# A minibinder against a Robiginitalea nitroreductase domain-containing protein

## The starting interface

The starting design is a helical minibinder of 67 residues that meets its target, a nitroreductase domain-containing protein from Robiginitalea, through helix 1, the loop that follows it, and helix 3.

Target sequence: MAMERHLDALNWRYAVKKFDPERSLTAEQVDGLKRAFNLTATSYGLQPIQLVVLRHKTLQEELVVHSYGQRQVADASHLLIFCIEKAVDSAYIEAYFNRVREVRGTSGEILDPYRRELQQRFRGKPSEEVRIWATHQAYLAMGNLLTYCAFERIDSCPMEGFDPEAYDRVLGLEDRGLTAVLAMPVGYRSPEDIFSGFKKVRRKLERSVYTIEEK

Starting design: MEKERKQMKEILDNYKKAARKGAMDHKHSPFSKETIQLIKEMDLDNISDEEFLKRFAEIEGFLDKLQ

This is the structural model for those sequences.
Amino acid sequence: MAMERHLDALNWRYAVKKFDPERSLTAEQVDGLKRAFNLTATSYGLQPIQLVVLRHKTLQEELVVHSYGQRQVADASHLLIFCIEKAVDSAYIEAYFNRVREVRGTSGEILDPYRRELQQRFRGKPSEEVRIWATHQAYLAMGNLLTYCAFERIDSCPMEGFDPEAYDRVLGLEDRGLTAVLAMPVGYRSPEDIFSGFKKVRRKLERSVYTIEEK
Amino acid sequence: MEKERKQMKEILDNYKKAARKGAMDHKHSPFSKETIQLIKEMDLDNISDEEFLKRFAEIEGFLDKLQ
Repeated sequence: MAMERHLDALNWRYAVKKFDPERSLTAEQVDGLKRAFNLTATSYGLQPIQLVVLRHKTLQEELVVHSYGQRQVADASHLLIFCIEKAVDSAYIEAYFNRVREVRGTSGEILDPYRRELQQRFRGKPSEEVRIWATHQAYLAMGNLLTYCAFERIDSCPMEGFDPEAYDRVLGLEDRGLTAVLAMPVGYRSPEDIFSGFKKVRRKLERSVYTIEEK
Repeated sequence: MEKERKQMKEILDNYKKAARKGAMDHKHSPFSKETIQLIKEMDLDNISDEEFLKRFAEIEGFLDKLQ
């Protein structure tokens, strides 16, 4: 029963090709998306990601050309832009451990060895490696939100294909220390979207899932 | 079929407009110069249904959407 509803929701969603521009998410729905994003599990708990929640029709329209003509970014109720932190340095990591102390009350004596090891580990990483790692965390967040949207009956179109430098420029992300890596229009499908009737295509289950268990 | 072709034509026309504005020419673009030129020059009014569907599938493959 609960499992059936969850699987039905995952079948219900698809990459929407045409949104209904006359329908908007409620403030409660948007708040849910923000909260769900912030609850995403990330490596070390570092959250090297931020979400831009855009509802600004002039800016959304400007982004269409930078999304290769994909109207979904303008016609959807909101455009979600998954961004990564451009720098995960010692100060960033220290801020995380300050937050751990604030929330849990854990002493600095307990946390400091781990904080120093993590700072040393990141100090030794090439910036490209950190960027790739942070992008993996953004994919976790998008996967989390895809499922959340499905359960809440919110339509979405998860996108990799857009011009990230143009998004950074239009949205002023560099001044915030961010760069865009993923985009996801959210809203409600148009009744005219014929792609809503297409069967979902996946490999047969045994081709993608292999079980090892004791007989 | 008629409704399906209408929506697909609208989608392809938007890609063509973006290509003609130079939006696909940036350094991280998934589109080759050959593909960009093809998109710019598509004649959506005089193309067979088979060629139309082929172009749609090719261009959608470069857009890197999650299904």

Helix 1 runs from the target's Asp193, Ile194 and Phe195, past Lys18, to Gly69 and Val65. The binder's loop gathers around target Tyr68 and reaches Asp163 and Glu165. Helix 3 touches target Phe195, Lys17 and Gln70 and ends against the loop spanning Pro158 to Gly161.

All structures and effects described here are model predictions, and none has been tested experimentally. Mutations are in the binder, and each variant is built on and compared with the reference, the best design up to that point.

## Helix 3 and the Tyr68 patch

The mutation p.Leu63Asn replaces a helix 3 leucine that packs against target Tyr68 and Gln70 and forms a backbone hydrogen bond with Gly161. It is predicted to weaken the interaction greatly. The variant has no reliable bound structure. Asparagine is close to leucine in size but polar, so the loss suggests that this position needs a hydrophobic surface.

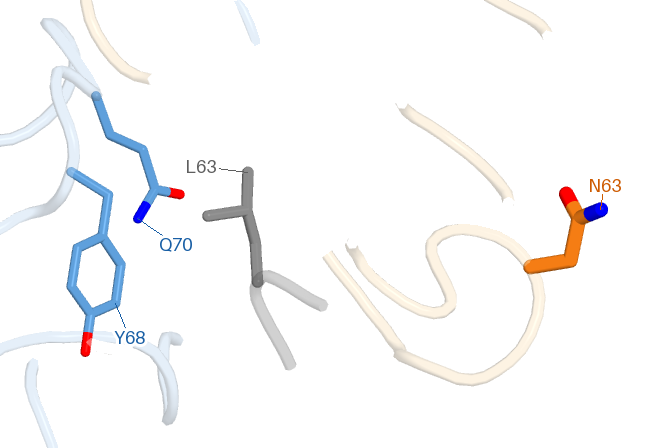
Close-up of p.Leu63Asn, overlaid on the earlier design's pose near target Tyr68 and Gln70, with the old side chain gray, the new one orange and target residues blue. Each close-up shows one of several predicted models, with close polar atoms joined by dashes; the text follows the consensus of the predictions, so the two can differ.

Also in helix 3, p.Glu60Lys reverses the charge of a residue that forms a salt bridge with target Lys17. Applied to the reference, it disfavors predicted binding. The complex cannot be modelled with confidence, and a likely cause is that an attraction to Lys17 becomes a repulsion.

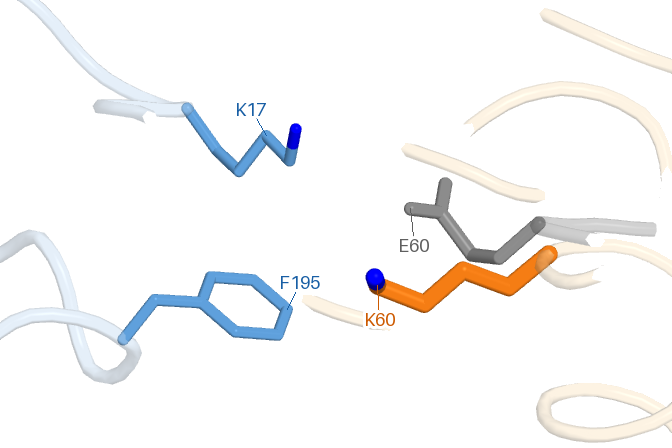
Position 60 in p.Glu60Lys, with target Lys17 and Phe195.

The variant p.Phe31Leu/p.Leu63Tyr changes two neighbors of target Tyr68: Phe31 in the loop, and Leu63, which also touches Gln70 and Gly161. The computed effect is strongly unfavorable, and no dependable placement emerges. Removing the loop's ring may cost packing, or tyrosine may crowd position 63, but the two effects cannot be separated.

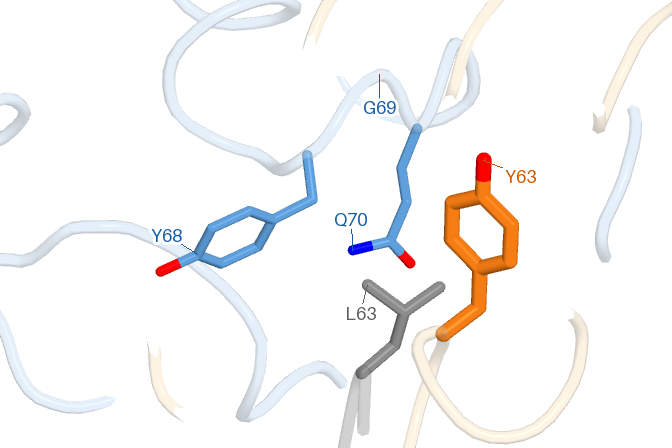
The p.Leu63Tyr mutation beside target Tyr68, Gly69 and Gln70.

## Helix 1, the loop and the end of helix 3

In p.Lys3Arg/p.Asn14Val, both mutations fall in helix 1, where Lys3 rests on target Ile194 and Asn14 on Gly69 and Arg71. The variant is predicted to perform much like the reference. Arg3 keeps Ile194 and hydrogen-bonds to the backbone of target Pro191 and Glu192, while Val14 keeps only Gly69. Helix 1 gains further contacts with target Ile194, Phe195 and Gln70, but the binder loses its packing on Val65 and the contact between its Pro30 and target Tyr68. Gains and losses may cancel, and the reference is unchanged.

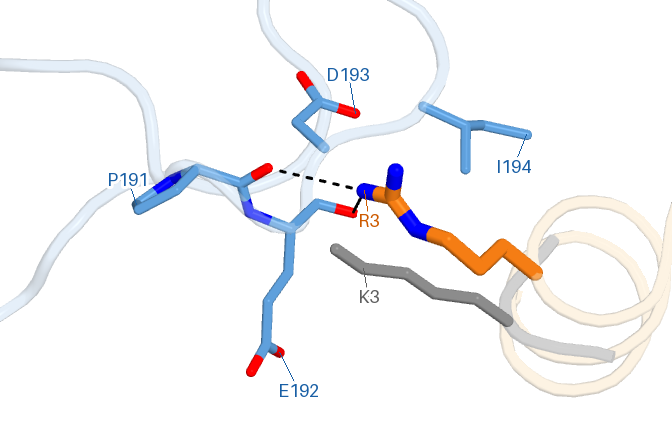
The p.Lys3Arg mutation next to target residues Pro191 through Ile194.

The mutation p.Ala23Gly removes a loop methyl group that packs on target Val65. After this change, the binder is expected to hold the target more tightly than the reference does. Gly23 only grazes target Val65 and Tyr68, and binder Asn14 loses Gly69, so the contacts do not explain the gain. Glycine allows backbone angles that alanine disfavors, which may help the loop settle. This variant becomes the reference.

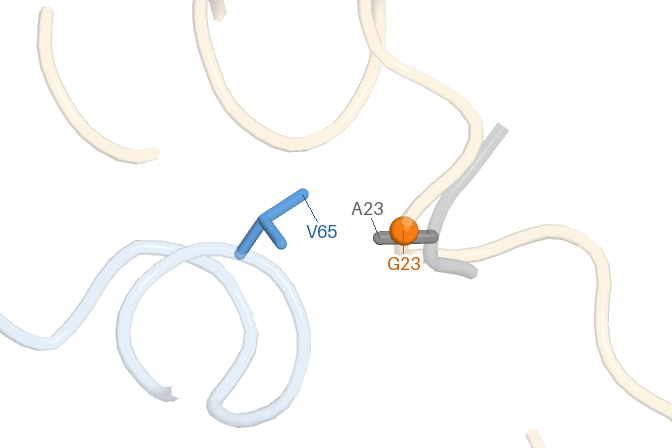
The site of p.Ala23Gly, with target Val65.

The variant p.Tyr15Ala/p.Leu66Ala truncates two side chains. In the reference, Tyr15 hydrogen-bonds to target Lys17 and packs on Gly69 and Gln70. Leu66 lies against target Met142, Pro158 and Glu160, with a backbone hydrogen bond to Pro158. The pair is predicted to weaken the interaction severely. No credible complex is obtained, probably because alanine cannot fill the vacated space at one or both sites.

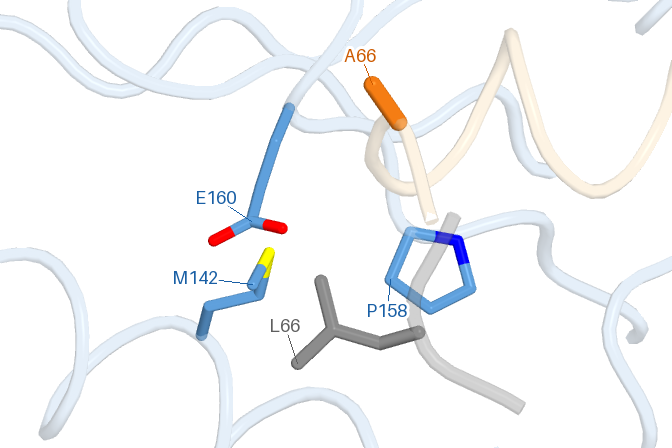
The p.Leu66Ala mutation, superposed on the earlier design's pose, with target Met142, Pro158 and Glu160.

In p.His26Phe/p.Leu66Tyr, the same leucine changes along with His26, a loop residue that hydrogen-bonds to target Tyr68 and packs on both Tyr68 and Asp163. In the model, this combination disfavors binding. Phe26 retains the packing but loses the hydrogen bond, and binder Lys27 loses its salt bridge to target Glu165. Tyr66 keeps the leucine's packing partners and hydrogen-bonds to target Glu160 and, through its backbone, Arg13. The polar contacts lost in the loop may outweigh those gained, although neither mutation is examined alone.

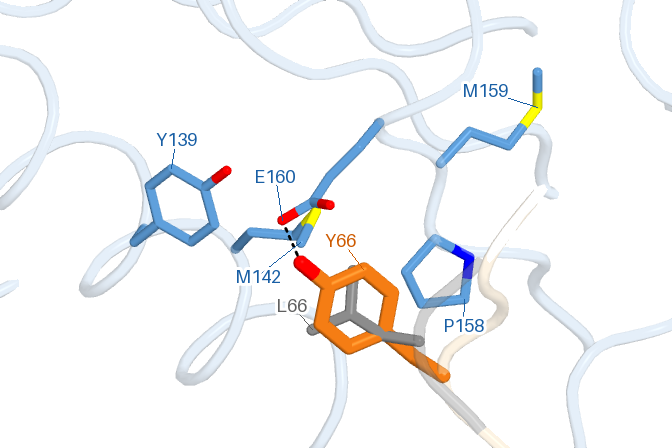
The p.Leu66Tyr mutation among target Tyr139, Met142 and Pro158 through Glu160.

The single mutation p.Tyr15Met puts a flexible, nonpolar chain in place of the ring that contacts target Lys17, Gly69 and Gln70. Its predicted effect on binding is highly unfavorable. Met15 merely brushes target Tyr68 and Gly69, and the hydrogen bond to Lys17 is gone. Binder Asn14 regains Gly69, but His26 parts from target Tyr68 and Lys27 from Glu165. In this background, the tyrosine seems to help seat the loop as well as helix 1.

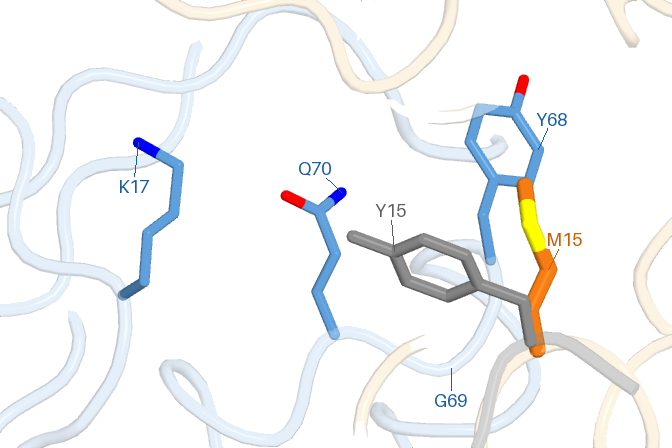
Position 15 in p.Tyr15Met, with target Lys17, Tyr68, Gly69 and Gln70.

The mutation p.Leu63Gly removes the side chain that packs on target Tyr68 and Gln70. By computation, the binder falls far short of the reference. Its position on the target is uncertain. As with asparagine, lost hydrophobic packing is a plausible cause, and glycine may also loosen the helix.

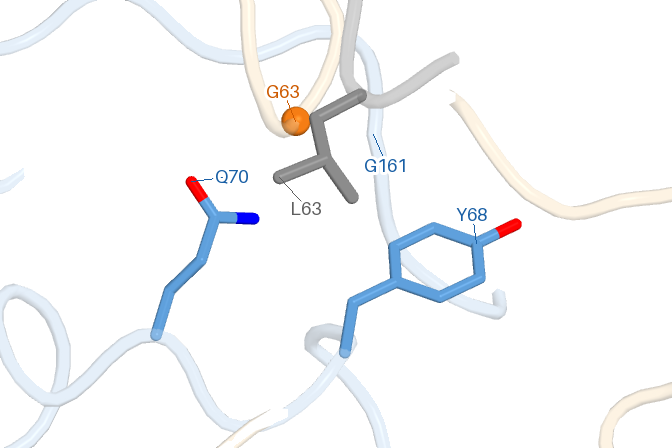
The site of p.Leu63Gly, with target Tyr68, Gln70 and Gly161.

## The loop around Tyr68

The mutation p.Met24Phe changes a loop methionine that leans on target Tyr68. With it, the binder is predicted to grip the target more tightly than the reference does. Phe24 has the same partner, so the gain probably reflects better packing, with a rigid aromatic ring suiting the tyrosine more than a flexible chain does. The mutation is carried forward alongside Gly23.

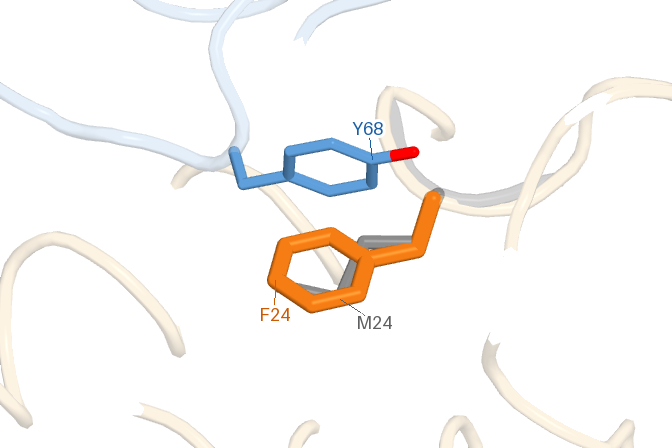
The p.Met24Phe mutation against target Tyr68.

The variant p.Tyr15Met/p.His26Asn alters Tyr15, now packed on target Gly69 and Gln70, and His26, which hydrogen-bonds to Tyr68 and touches Asp163. Together, the mutations greatly strengthen the predicted interaction. Asn26 preserves both histidine contacts with a smaller polar group, while Met15 again makes only glancing contact with target Tyr68 and Gly69. Binder Lys3, Ser29 and Phe56 gain packing on target Glu192, Tyr68 and Ile194, respectively. Binder Glu60 loses its salt bridge, and Leu63 leaves target Tyr68.

These scattered changes suggest that the binder settles slightly differently. Met15 was strongly unfavorable before Phe24 and Asn26 were present, so its effect may depend on the loop, and Asn26 is never examined alone. The gain therefore belongs to the pair, and this variant becomes the reference.

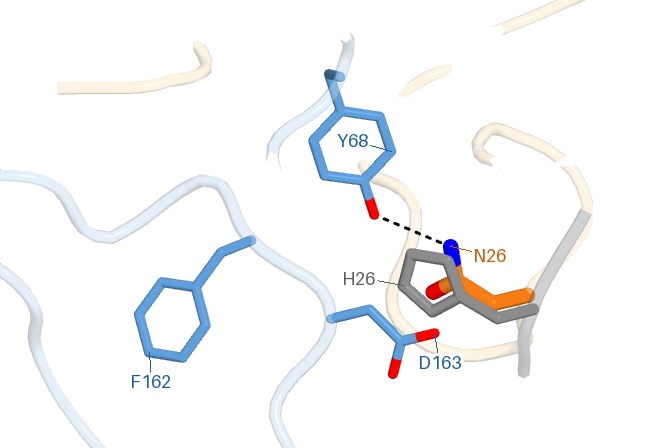
The p.His26Asn mutation with target Tyr68, Phe162 and Asp163.

## The C-terminal contacts and the loop

The variant p.Glu60Ile/p.Leu66Ala changes two residues that have different partners in the new reference. Glu60 packs on target Phe195. Leu66 packs on target Tyr68, Gln70 and Gly161, with backbone hydrogen bonds to Glu160 and Gly161. Applied here, the pair heavily disfavors modelled binding. Ile60 finds no stable partner, and Ala66 scarcely reaches target Ala15 and Pro158. Binder Leu63 returns to target Tyr68 and Gln70, Met8 trades Phe195 for Ile194, and Phe56 loses Ile194 and Phe198. Helix 3 appears to slip, possibly for want of the leucine, although Ile60 may contribute.

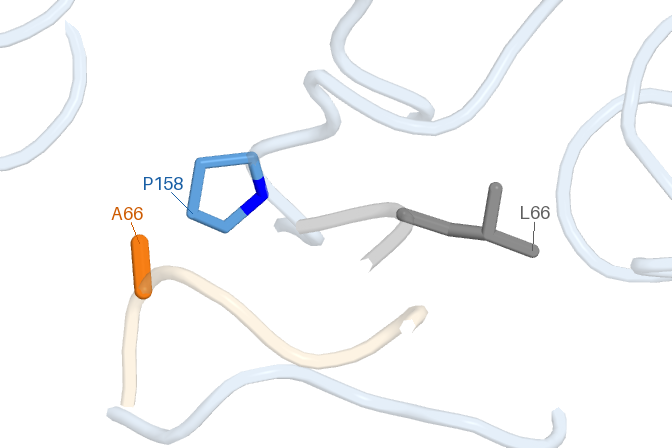
The p.Leu66Ala mutation near target Pro158, with the old binder laid onto the new pose.

In p.Phe24Asp/p.Gln67Tyr, the loop ring on target Tyr68 changes together with the terminal glutamine, which lightly touches target Ala15, Lys17, Pro158 and Glu160. The computed effect is strongly unfavorable. No trustworthy bound arrangement is found. A small, charged aspartate is probably a poor substitute for a ring against Tyr68, but an effect of the bulky Tyr67 cannot be excluded.

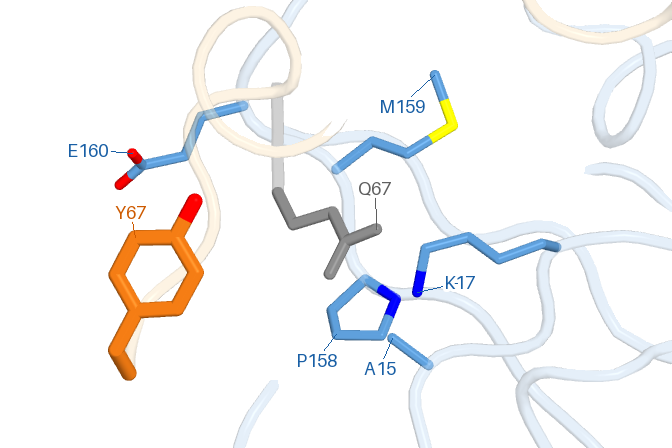
The p.Gln67Tyr mutation, overlaid on the earlier design's pose, with target Ala15, Lys17 and Pro158 through Glu160.

## Helix 1 beside Phe195

The mutation p.Gln7Glu adds a charge to a residue that hydrogen-bonds to target Asp193 and the Ile194 backbone and packs on Phe195. The binder is predicted to underperform the reference by a wide margin. Glu7 keeps the Ile194 and Phe195 contacts, but now places a negative charge beside Asp193. Binder Lys3, Phe31 and Phe56 lose packing on target Glu192, Tyr68 and Ile194, while Glu60 and Leu63 revert to their earlier partners. Since the side chain's shape hardly changes, repulsion and the lost hydrogen bond are the likely causes.

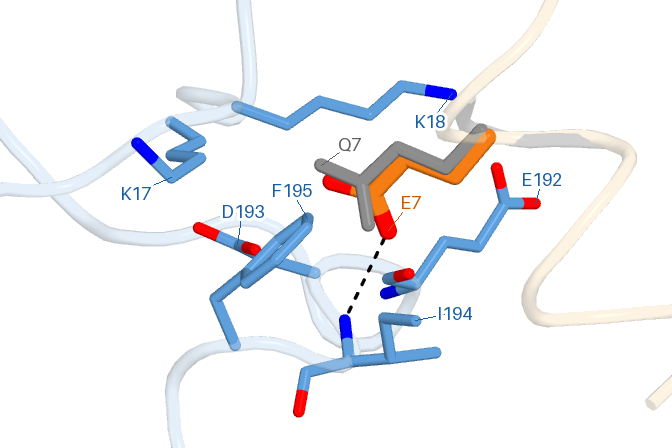
The p.Gln7Glu mutation with target Lys17, Lys18 and Glu192 through Phe195.

One helical turn along, p.Ile11Gln replaces an isoleucine that only just reaches target Phe195. After this mutation, the binder is expected to hold on much more loosely than the reference does. Gln11 makes marginal contact with target Lys17 and Phe195. Binder Lys3, Met8 and Phe56 lose target Glu192, Phe195 and Ile194, although Glu60, Leu63 and Leu66 recover Lys17, Gln70 and Met142. Direct contacts at position 11 explain little; the isoleucine may instead support the hydrophobic packing that positions its neighbors.

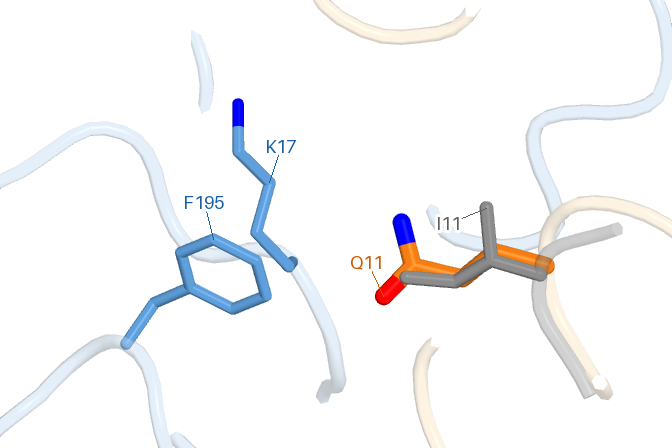
Position 11 in p.Ile11Gln, with target Lys17 and Phe195.

## The resulting interface

The best design overall is p.Tyr15Met/p.Ala23Gly/p.Met24Phe/p.His26Asn. It is predicted to bind far better than the starting design, and its interface is modelled with confidence.

Final design: MEKERKQMKEILDNMKKAARKGGFDNKHSPFSKETIQLIKEMDLDNISDEEFLKRFAEIEGFLDKLQ

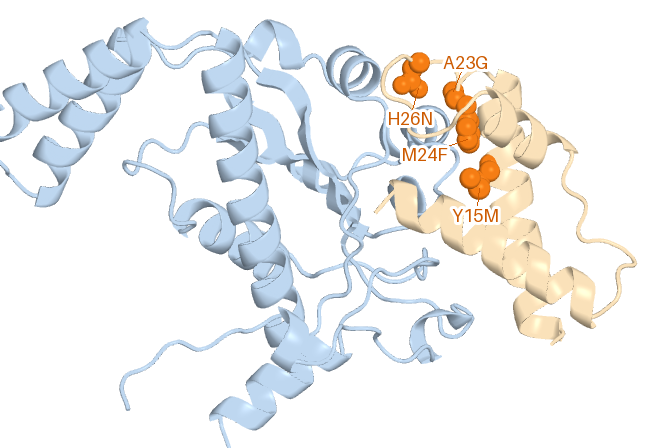
The whole final complex, with the target pale blue, the binder pale orange and side chains that differ from the start shown as orange spheres.

The predictions favor a binder that surrounds target Tyr68 with nonpolar side chains, here Phe24, Pro30, Phe31 and Leu66, and offers it hydrogen bonds from Asn26 and the Ser29 backbone. Glycine is preferred to alanine at binder position 23, and an aromatic ring to methionine at 24. Methionine at position 15 is favored only in the design that also carries Phe24 and Asn26.

At the target's Asp193 to Phe198 stretch, the models favor a neutral hydrogen-bond donor at binder position 7, with hydrophobic support from Met8, Ile11 and Phe56. Binder Glu10 and Lys27 supply complementary charges for target Lys18 and Glu165, and leucine remains the preferred residue at 63 and 66.

The predictions argue against a negative charge facing target Asp193, a positive charge facing Lys17, a polar residue at binder position 11, and a polar or missing side chain at 63. Alanine at 66 and aspartate at 24 also look best avoided, though that evidence comes only from double mutants.